The target was DNA-directed RNA polymerase specialized sigma subunit, sigma24-like protein: MSLETEFLQQIEKHKGVIFKISKMYMDNKNDQEDLFQEIIYQAWKSYPSFQGKSLFSTWLYRVALNTSIVFLRSDKKKINTSDIELSTINKRVENNDVEQQQLELMYKAIQKLGAIDKALIFYYLEDYSGKEIAAQMGITEVNVRVKLTRAKQKLKTLINELITQQ

The starting antibody Fv, with heavy (HC) and light (LC) chains each numbered sequentially, was: VH: QVQLVQSGAEVKKPGSSVKVSCKASGYTFTSYYISWVRQAPGQGLEYLGIINPFFGNTNYNEKFKGRVTITADKSTSTAYMELSSLRSEDTAVYYCARGGFLYFPYYGGLDVWGQGTMVTVSS VL: DVVMTQSPLSLPVTLGQPASISCRSSQSLVDDKGRTYLYWFQQRPGQSPRRLIYKVRNRDSGVPDRFSGSGSGTDFTLKISRVEAEDVGVYYCMQGVQFPYTFGQGTKLEIK

Folding the sequences together gives this model.
């Protein structure tokens, strides 16, 4: 099996999580698609040096989040079409359920967090331990605990603000 | 075997709409863009638009300015192109084609084409 | 829009002789990573288009090696080293660097 075929089989298994990360970092579909493709490009570029010392998913998520942080910083001067998309998003979809509406509110709240807080929340939602998060992000476990607690509180506040605006 | 199969020929009056389907098989539908290209009788090829079936985002040729809508249904692996406010100039064969690979989009697209759908607009 | 200009528009060729089709773009087809988005398609009479060459010079699977692509920047060429009867049809270049992606006018290849 070629290296490219092996890589693409792994990407196919994890594209849902890459999509989730893209949606956490970008607020419109075009930017989400651009980030998704940049993540795959960066992962492919570094795949020959991946030696299987960790799970593919653990390695991929680190590449994805690092790429997303860099991408977000370089994208900050881009013209945002949020006002048009917000108007469109506010139109109700007759078949949306409560679970889907709550998920969209969570993404909107996550999108308001800083880049590092987004990464902390991602790992938390993926059931990573504080020790694992510390290793992934290169900070102490104590630092993870403090930062994650603050990020979760920020997220709760943002979600409540979005709910009261309904 | 990668295949794109389009809906049958249509005859339409000016001012009406047409919706052409494109059913994909033999590959993972959500891993490739789908593009729509048309060809008027005796003429060249003209790009209408493109959809990412995984994200659902689209891009349209401004020439068609709000008249074209492209959608995808992941559950049936089918893309659709709807052209509204039809004019006699819209008489053409409409093709769907598999666009670039989502994971390596610079690889390029239009590697697999549907059989084409003739749309005739006459009063 | 990027304008793609082909020449000649009509190309009568004797069987077994070479053929050459030129394609010029109104702007560079090279992206910020050095990749060039130039493609060649063949449309045989009564058929859908078929991609022959992607990214200037890469032949698709099943395309005979008598077809070759070359060029850089804004000037590109499709060559057929020895024309066969099955090569009759219309040939299009296309750019994939800037949406909407655009085709040349087409070059009709005929056996004389």
């Amino acid at each position: 099996m070629s290296l490219e075929t092996e890589f693409l089989q792994q990407i196919e298994k994890h594209k849902g999580v890459i999509f989730k990360i893209s949606k956490m970092y970008m607020d419109n579909k075009n930017d989400q698609e651009d980030l998704f493709q940049e993540i795959i490009y960066q992962a492919w570029k570094s795949y020959p040096s991946f030696q299987g010392k960790s799970l593919f998913s653990t390695w991929l998520y680190r590449v994805a989040l690092n790429t997303s942080i860099v991408f977000l910083r370089s994208d900050k001067k881009k013209i945002n079409t949020s006002d048009i998309e917000l108007s469109t998003i506010n139109k109700r979809v007759e078949n949306n359920d409560v679970e889907q509406q709550q998920l969209e509110l969570m993404y909107k709240a996550i999108q308001k967090l800083g880049a590092i807080d987004k990464a902390l929340i991602f790992y938390y939602l993926e059931d990573y331990s504080g020790k694992e998060i510390a290793a992934q992000m290169g900070i102490t476990e104590v630092n993870v605990r403090v930062k994650l607690t603050r990020a979760k509180q920020k997220l709760k506040t943002l979600i409540n603000e979005l709910i009261t605006q309904q | 075997q990668v295949q794109l199969v389009q809906s049958g020929a249509e005859v339409k009056k000016p001012g009406s709409s047409v919706k052409v389907s494109c059913k994909a098989s033999g590959y993972t539908f959500t891993s490739y863009y789908i593009s729509w290209v048309r060809q008027a009788p005796g003429q060249g090829l003209e790009y209408l638009g493109i959809i990412n079936p995984f994200f659902g985002n689209t891009n349209y040729n401004e020439k068609f300015k709000g008249r074209v809508t492209i959608t995808a249904d992941k559950s049936t692996s089918t893309a659709y192109m709807e052209l509204s406010s039809l004019r006699s100039e819209d008489t053409a064969v409409y093709y769907c084609a598999r666009g670039g690979f989502l994971y390596f989009p610079y690889y390029g697209g239009l590697d697999v084409w549907g059989q084409g759908t003739m749309v005739t607009v006459s009063s | 829009d990027v304008v793609m200009t082909q020449s000649p528009l009509s190309l009568p060729v004797t069987l077994g002789q070479p053929a050459s089709i030129s394609c010029r773009s109104s702007q560079s087809l090279v992206d910020d990573k050095g990749r060039t988005y130039l493609y060649w398609f063949q449309q045989r009479p009564g058929q859908s288009p078929r991609r022959l060459i992607y990214k200037v010079r890469n032949r698709d699977s099943g395309v005979p090696d008598r077809f070759s692509g070359s060029g850089s920047g804004t000037d590109f060429t499709l060559k057929i080293s020895r024309v066969e009867a099955e090569d009759v049809g219309v040939y299009y270049c296309m750019q994939g660097v800037q949406f909407p992606y655009t085709f040349g006018q087409g070059t009709k290849l005929e056996i004389k």

Every structure and verdict here came from prediction, and no affinity was measured.

## Candidate 1: HC Phe54 and Pro105

Let's begin with HC Phe54 to Met and HC Pro105 to Asn, which together scored about level with the starting design, our first parent. Methionine touched the same target residues as the ring had, Lys15, Phe19 and Phe36, while asparagine gave up proline's contact with target Gln37. The pose shifted: HC Ser31 and Phe55 gained contacts, but LC Lys33 lost its salt bridge to target Glu38. Gains and losses may have cancelled, and the parent stayed.

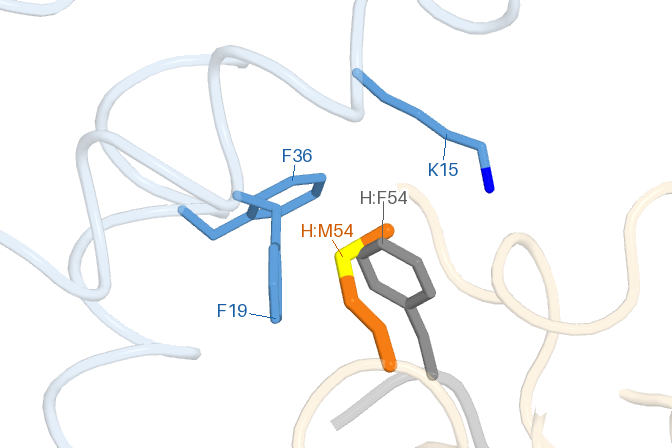
HC Phe54 to Met beside target Lys15, Phe19 and Phe36, with the old side chain gray, the new one orange and target residues blue. These views use one predicted model apiece and draw its polar contacts as dashes; the text goes by what most predictions agree on, which may be fewer bonds.

## Candidate 2: HC Phe104

HC Phe104 to Tyr was predicted to impair binding severely. The phenylalanine had nestled against target Glu4, Phe7, Leu8 and Trp44, and with tyrosine the antibody could not be placed reliably. A hydroxyl is a small addition, but it was probably costly in such greasy surroundings.

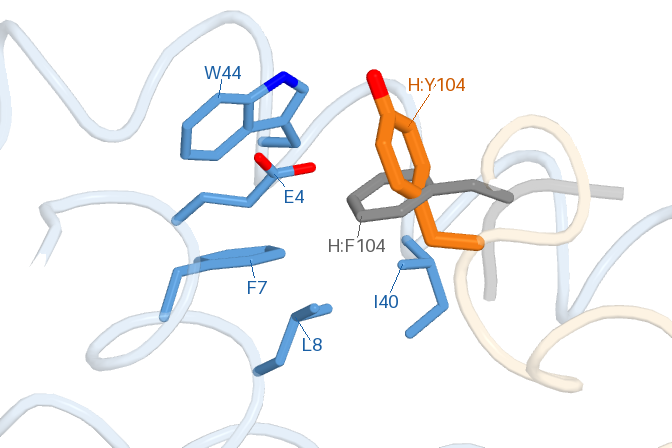
HC Phe104 to Tyr among target Glu4, Phe7, Leu8, Ile40 and Trp44.

## Candidate 3: HC Asn57 and Tyr103

Pairing HC Asn57 to His with HC Tyr103 to Ile had a strongly negative predicted effect. In the parent, the asparagine hydrogen-bonded to target Asn30 and Glu33, while the tyrosine lay against target Leu8, Ile11, Phe36 and Ile40 and bonded to Glu12. No trustworthy pose emerged, and disturbing either site could have been responsible.

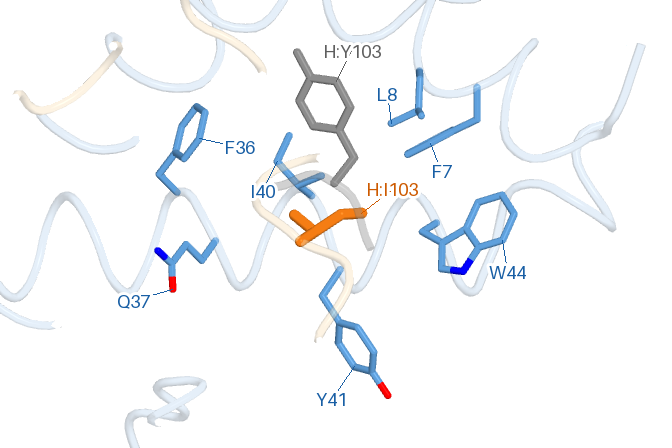
HC Tyr103 to Ile, with target residues including Leu8, Phe36 and Ile40.

## Candidate 4: HC Tyr33 and Phe104

Next came HC Tyr33 to Trp with HC Phe104 to Gly, and this candidate scored far below the parent. Think about what was removed: the tyrosine that hydrogen-bonded to target Glu33 and Gln37, and the entire ring beside target Phe7 and Trp44. The modelled complex was too uncertain to interpret, and we couldn't divide the cost between the mutations.

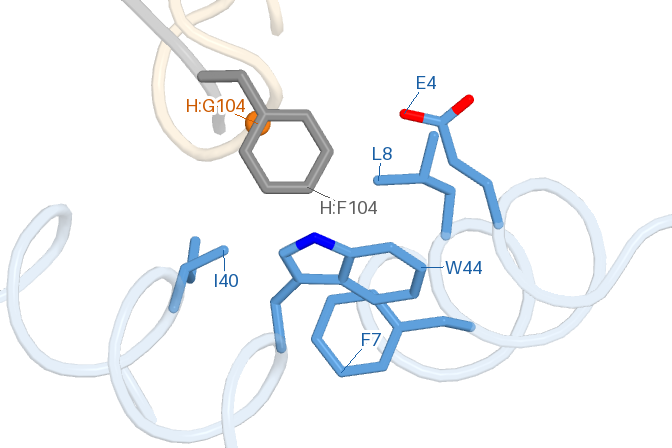
HC Phe104 to Gly, laid onto the parent's pose, near target Phe7, Leu8 and Trp44.

## Candidate 5: HC Thr58

HC Thr58 to Asp was predicted to improve binding. Neither side chain at this CDR-H2 position held a steady contact with the target. Elsewhere, HC Leu102 settled against target Phe36, and HC Asn52 lost its packing against target Glu33. Those contacts didn't really explain the gain, but this candidate became the parent.

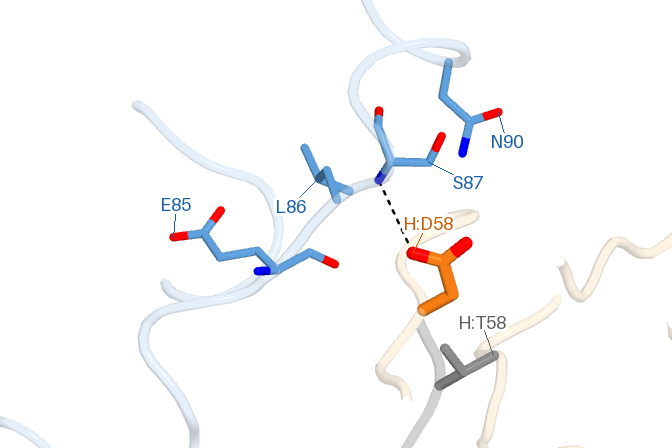
HC Thr58 to Asp, shown with target Glu85, Leu86, Ser87 and Asn90.

## Candidate 6: HC Tyr33 and Phe101

The combination of HC Tyr33 to Arg and HC Phe101 to Leu was far inferior by the score. It replaced both the tyrosine bonded to target Glu33 and Gln37 and the ring resting on target Leu8, and it yielded no dependable pose. With the mutations arriving together, we couldn't say whether one or the pairing was at fault.

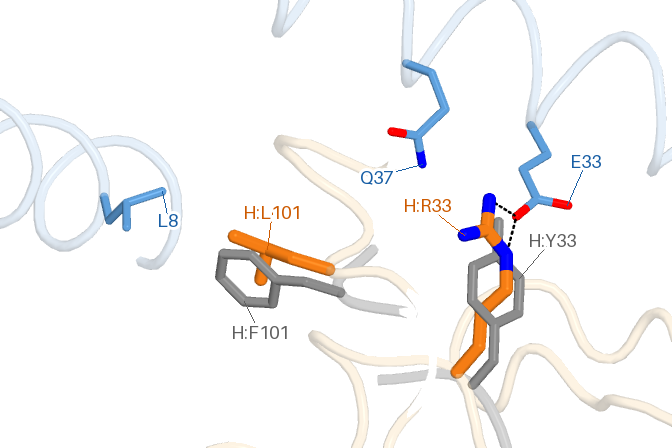
HC Tyr33 to Arg and HC Phe101 to Leu, with target Leu8, Glu33 and Gln37.

## Candidate 7: HC Tyr103

What about HC Tyr103 to Trp? It was predicted to destabilize the complex greatly. In this parent, the tyrosine sat among target Leu8, Ile11, Phe36 and Ile40 and hydrogen-bonded to target Glu12 and Lys15. Tryptophan, bulkier and lacking the hydroxyl, left the binding arrangement unresolved. Both tyrosine's shape and its polar tip seemed to matter, which would also fit the earlier isoleucine result.

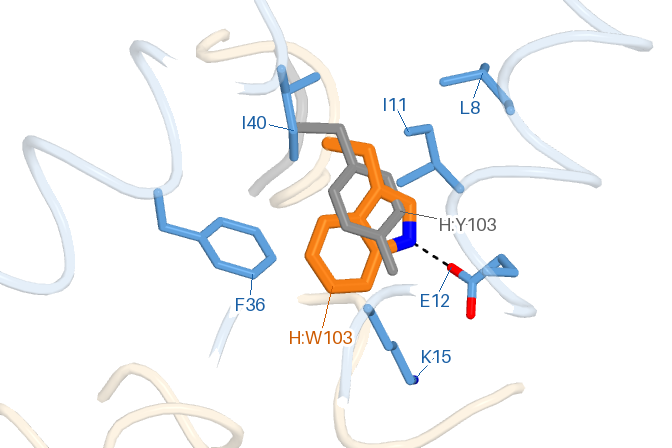
HC Tyr103 to Trp among target Leu8, Ile11, Glu12, Lys15, Phe36 and Ile40.

## Candidate 8: HC Phe104

For HC Phe104 to Asn, the predicted effect was large and negative. There was no reliable structure to inspect, but a small polar amide presumably couldn't cover target Phe7, Leu8 and Trp44 as the ring had.

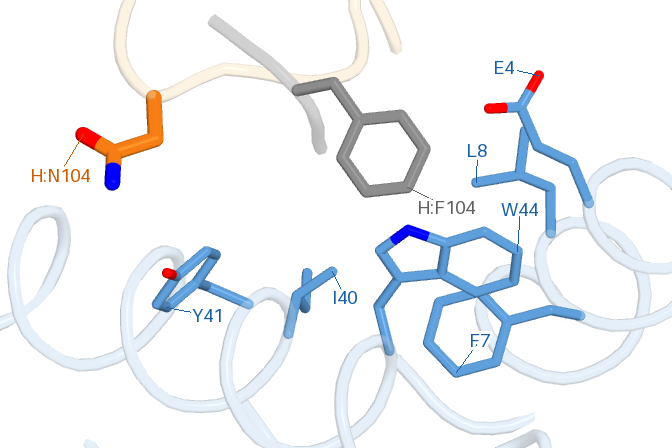
HC Phe104 to Asn, laid onto the parent's pose, near target Phe7, Leu8 and Trp44.

## Candidate 9: HC Gly56 and Phe101

HC Gly56 to Asp, together with HC Phe101 to Tyr, scored above the parent. Glycine had made no lasting contact, whereas aspartate formed a salt bridge and a backbone hydrogen bond with target Lys29. The tyrosine kept a ring against target Leu8, and HC Asn52 regained its packing against target Glu33. The new charge pair was a plausible explanation, though neither mutation was tested alone. Both were carried forward.

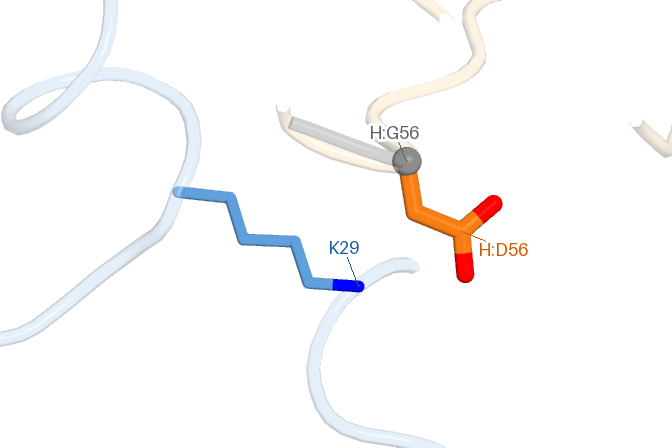
HC Gly56 to Asp beside target Lys29.

## Candidate 10: HC Tyr33

HC Tyr33 to Arg, now by itself, was predicted to stabilize the complex. This CDR-H1 position traded hydrogen bonds to target Glu33 and Gln37 for a salt bridge with that glutamate. HC Asn59 gained a hydrogen bond to target Asn30, while HC Thr30 and Ser31 lost theirs to target Lys15 and Glu12. The charge pairing apparently outweighed the losses, and we had a new parent.

Remember that candidate 6 carried this same arginine. Its trouble may therefore have come from HC Leu101, or from the different background.

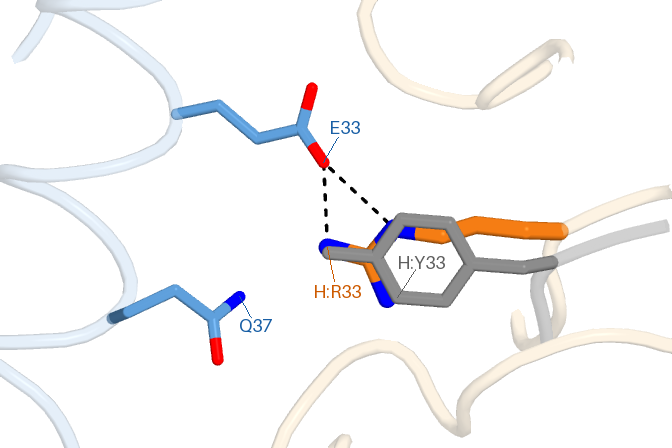
HC Tyr33 to Arg beside target Glu33 and Gln37.

## Candidate 11: HC Asn57

Changing HC Asn57 to Arg was predicted to impair binding. Arginine kept a hydrogen bond to target Asn30 and made a salt bridge with target Glu33, but the packing against target Lys29 disappeared, as did the bond from HC Asn59. With HC Arg33 already serving that glutamate, another positive charge perhaps added too little to pay for the disruption.

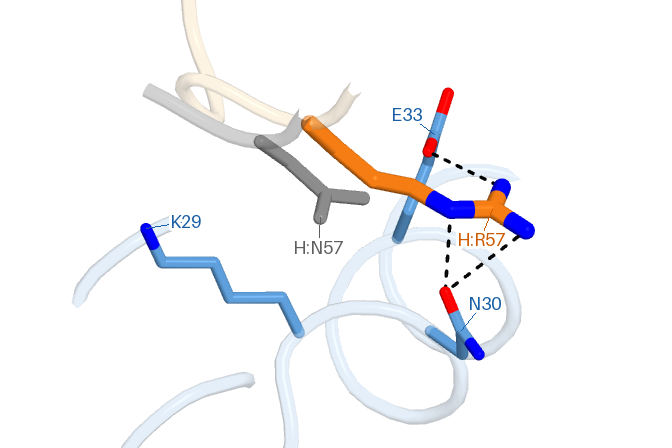
HC Asn57 to Arg near target Lys29, Asn30 and Glu33.

## Candidate 12: HC Phe55

With HC Phe55 to Ile, the candidate was inferior to the parent by the score. The ring had spanned target Phe19, Gln32, Glu33 and Phe36, and isoleucine reached only Phe19 and Glu33. Hydrogen bonds to target Glu12 and Lys15 appeared elsewhere, but HC Leu102 and Phe104 lost some packing. A broad, flat side chain likely suited this aromatic surface better than a branched one.

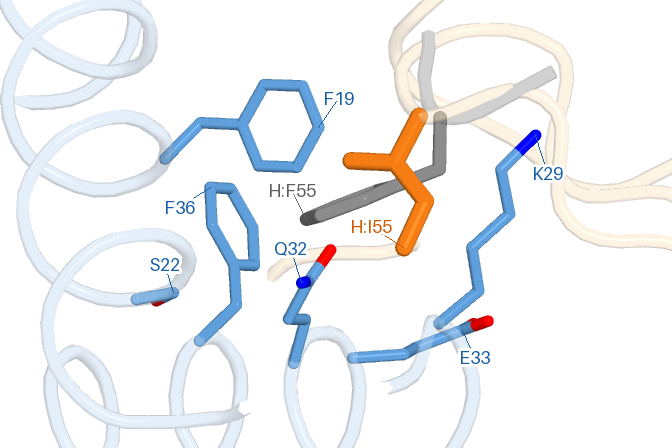
HC Phe55 to Ile, with target residues including Phe19, Gln32, Glu33 and Phe36.

## Candidate 13: HC Asn57

HC Asn57 to Tyr scored far below the parent. The ring leaned against target Lys29, Asn30 and Glu33, but asparagine's hydrogen bonds were gone, along with the one from HC Asn59. HC Asp58 did pick up a contact with target Ser87. Taken with the arginine result, this suggested a polar spot suited to a compact hydrogen-bonding residue.

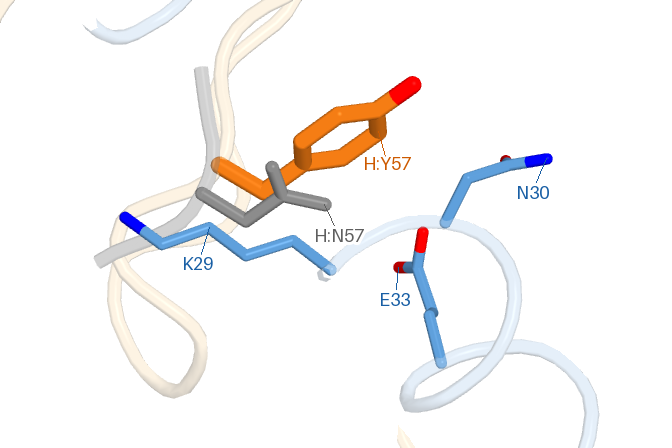
HC Asn57 to Tyr near target Lys29, Asn30 and Glu33.

## Candidate 14: HC Phe104

HC Phe104 to Tyr came up again on the current parent, and its predicted effect was negative, though milder than before. This time we had a pose to read. Tyrosine hydrogen-bonded to target Glu4 but gave up the packing against Glu4, Phe7, Leu8, Ile40 and Trp44. HC Pro105 also lost its contact with target Gln37, and HC Tyr107 its hydrogen bond to target Glu4. Satisfying the hydroxyl may have drawn the ring out of its hydrophobic seat.

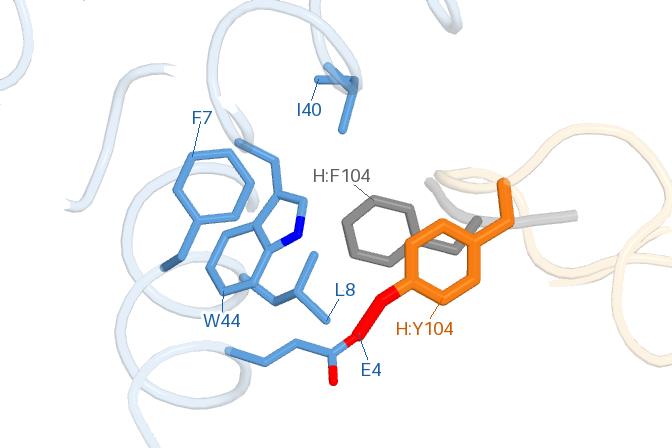
HC Phe104 to Tyr with target Glu4, Phe7, Leu8, Ile40 and Trp44.

## What the predictions favored

The best design overall was candidate 10, which scored far above the start: VH: QVQLVQSGAEVKKPGSSVKVSCKASGYTFTSYRISWVRQAPGQGLEYLGIINPFFDNDNYNEKFKGRVTITADKSTSTAYMELSSLRSEDTAVYYCARGGYLYFPYYGGLDVWGQGTMVTVSS VL: DVVMTQSPLSLPVTLGQPASISCRSSQSLVDDKGRTYLYWFQQRPGQSPRRLIYKVRNRDSGVPDRFSGSGSGTDFTLKISRVEAEDVGVYYCMQGVQFPYTFGQGTKLEIK

It carried four HC mutations: Tyr33 to Arg, Gly56 to Asp, Thr58 to Asp and Phe101 to Tyr.

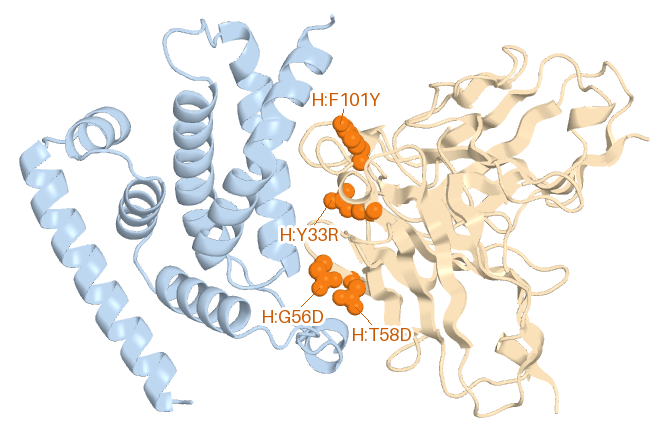
The whole final complex, with the target pale blue, the binder pale orange and side chains that differ from the start as orange spheres.

So what did this helical target want? First, the predictions favored aromatic rings on its hydrophobic face: HC Phe104 against target Phe7, Leu8 and Trp44, HC Tyr103 packed nearby and bonded to target Glu12, and HC Phe54 and Phe55 over target Phe19 and Phe36. HC position 54 looked more forgiving, accepting methionine within a double mutation.

Second, they favored matched polar partners: HC Arg33 with target Glu33, HC Asp56 with target Lys29, and a compact HC Asn57 bonded to target Asn30 and Glu33. LC Lys33 paired with target Glu38 but was never varied, and HC Asp58 helped for no evident structural reason.

As for what to avoid, the predictions argued against a polar group at HC 104, replacing tyrosine at HC 103, losing the ring at HC 55 and adding bulk at HC 57, even where the change offered a new hydrogen bond or salt bridge.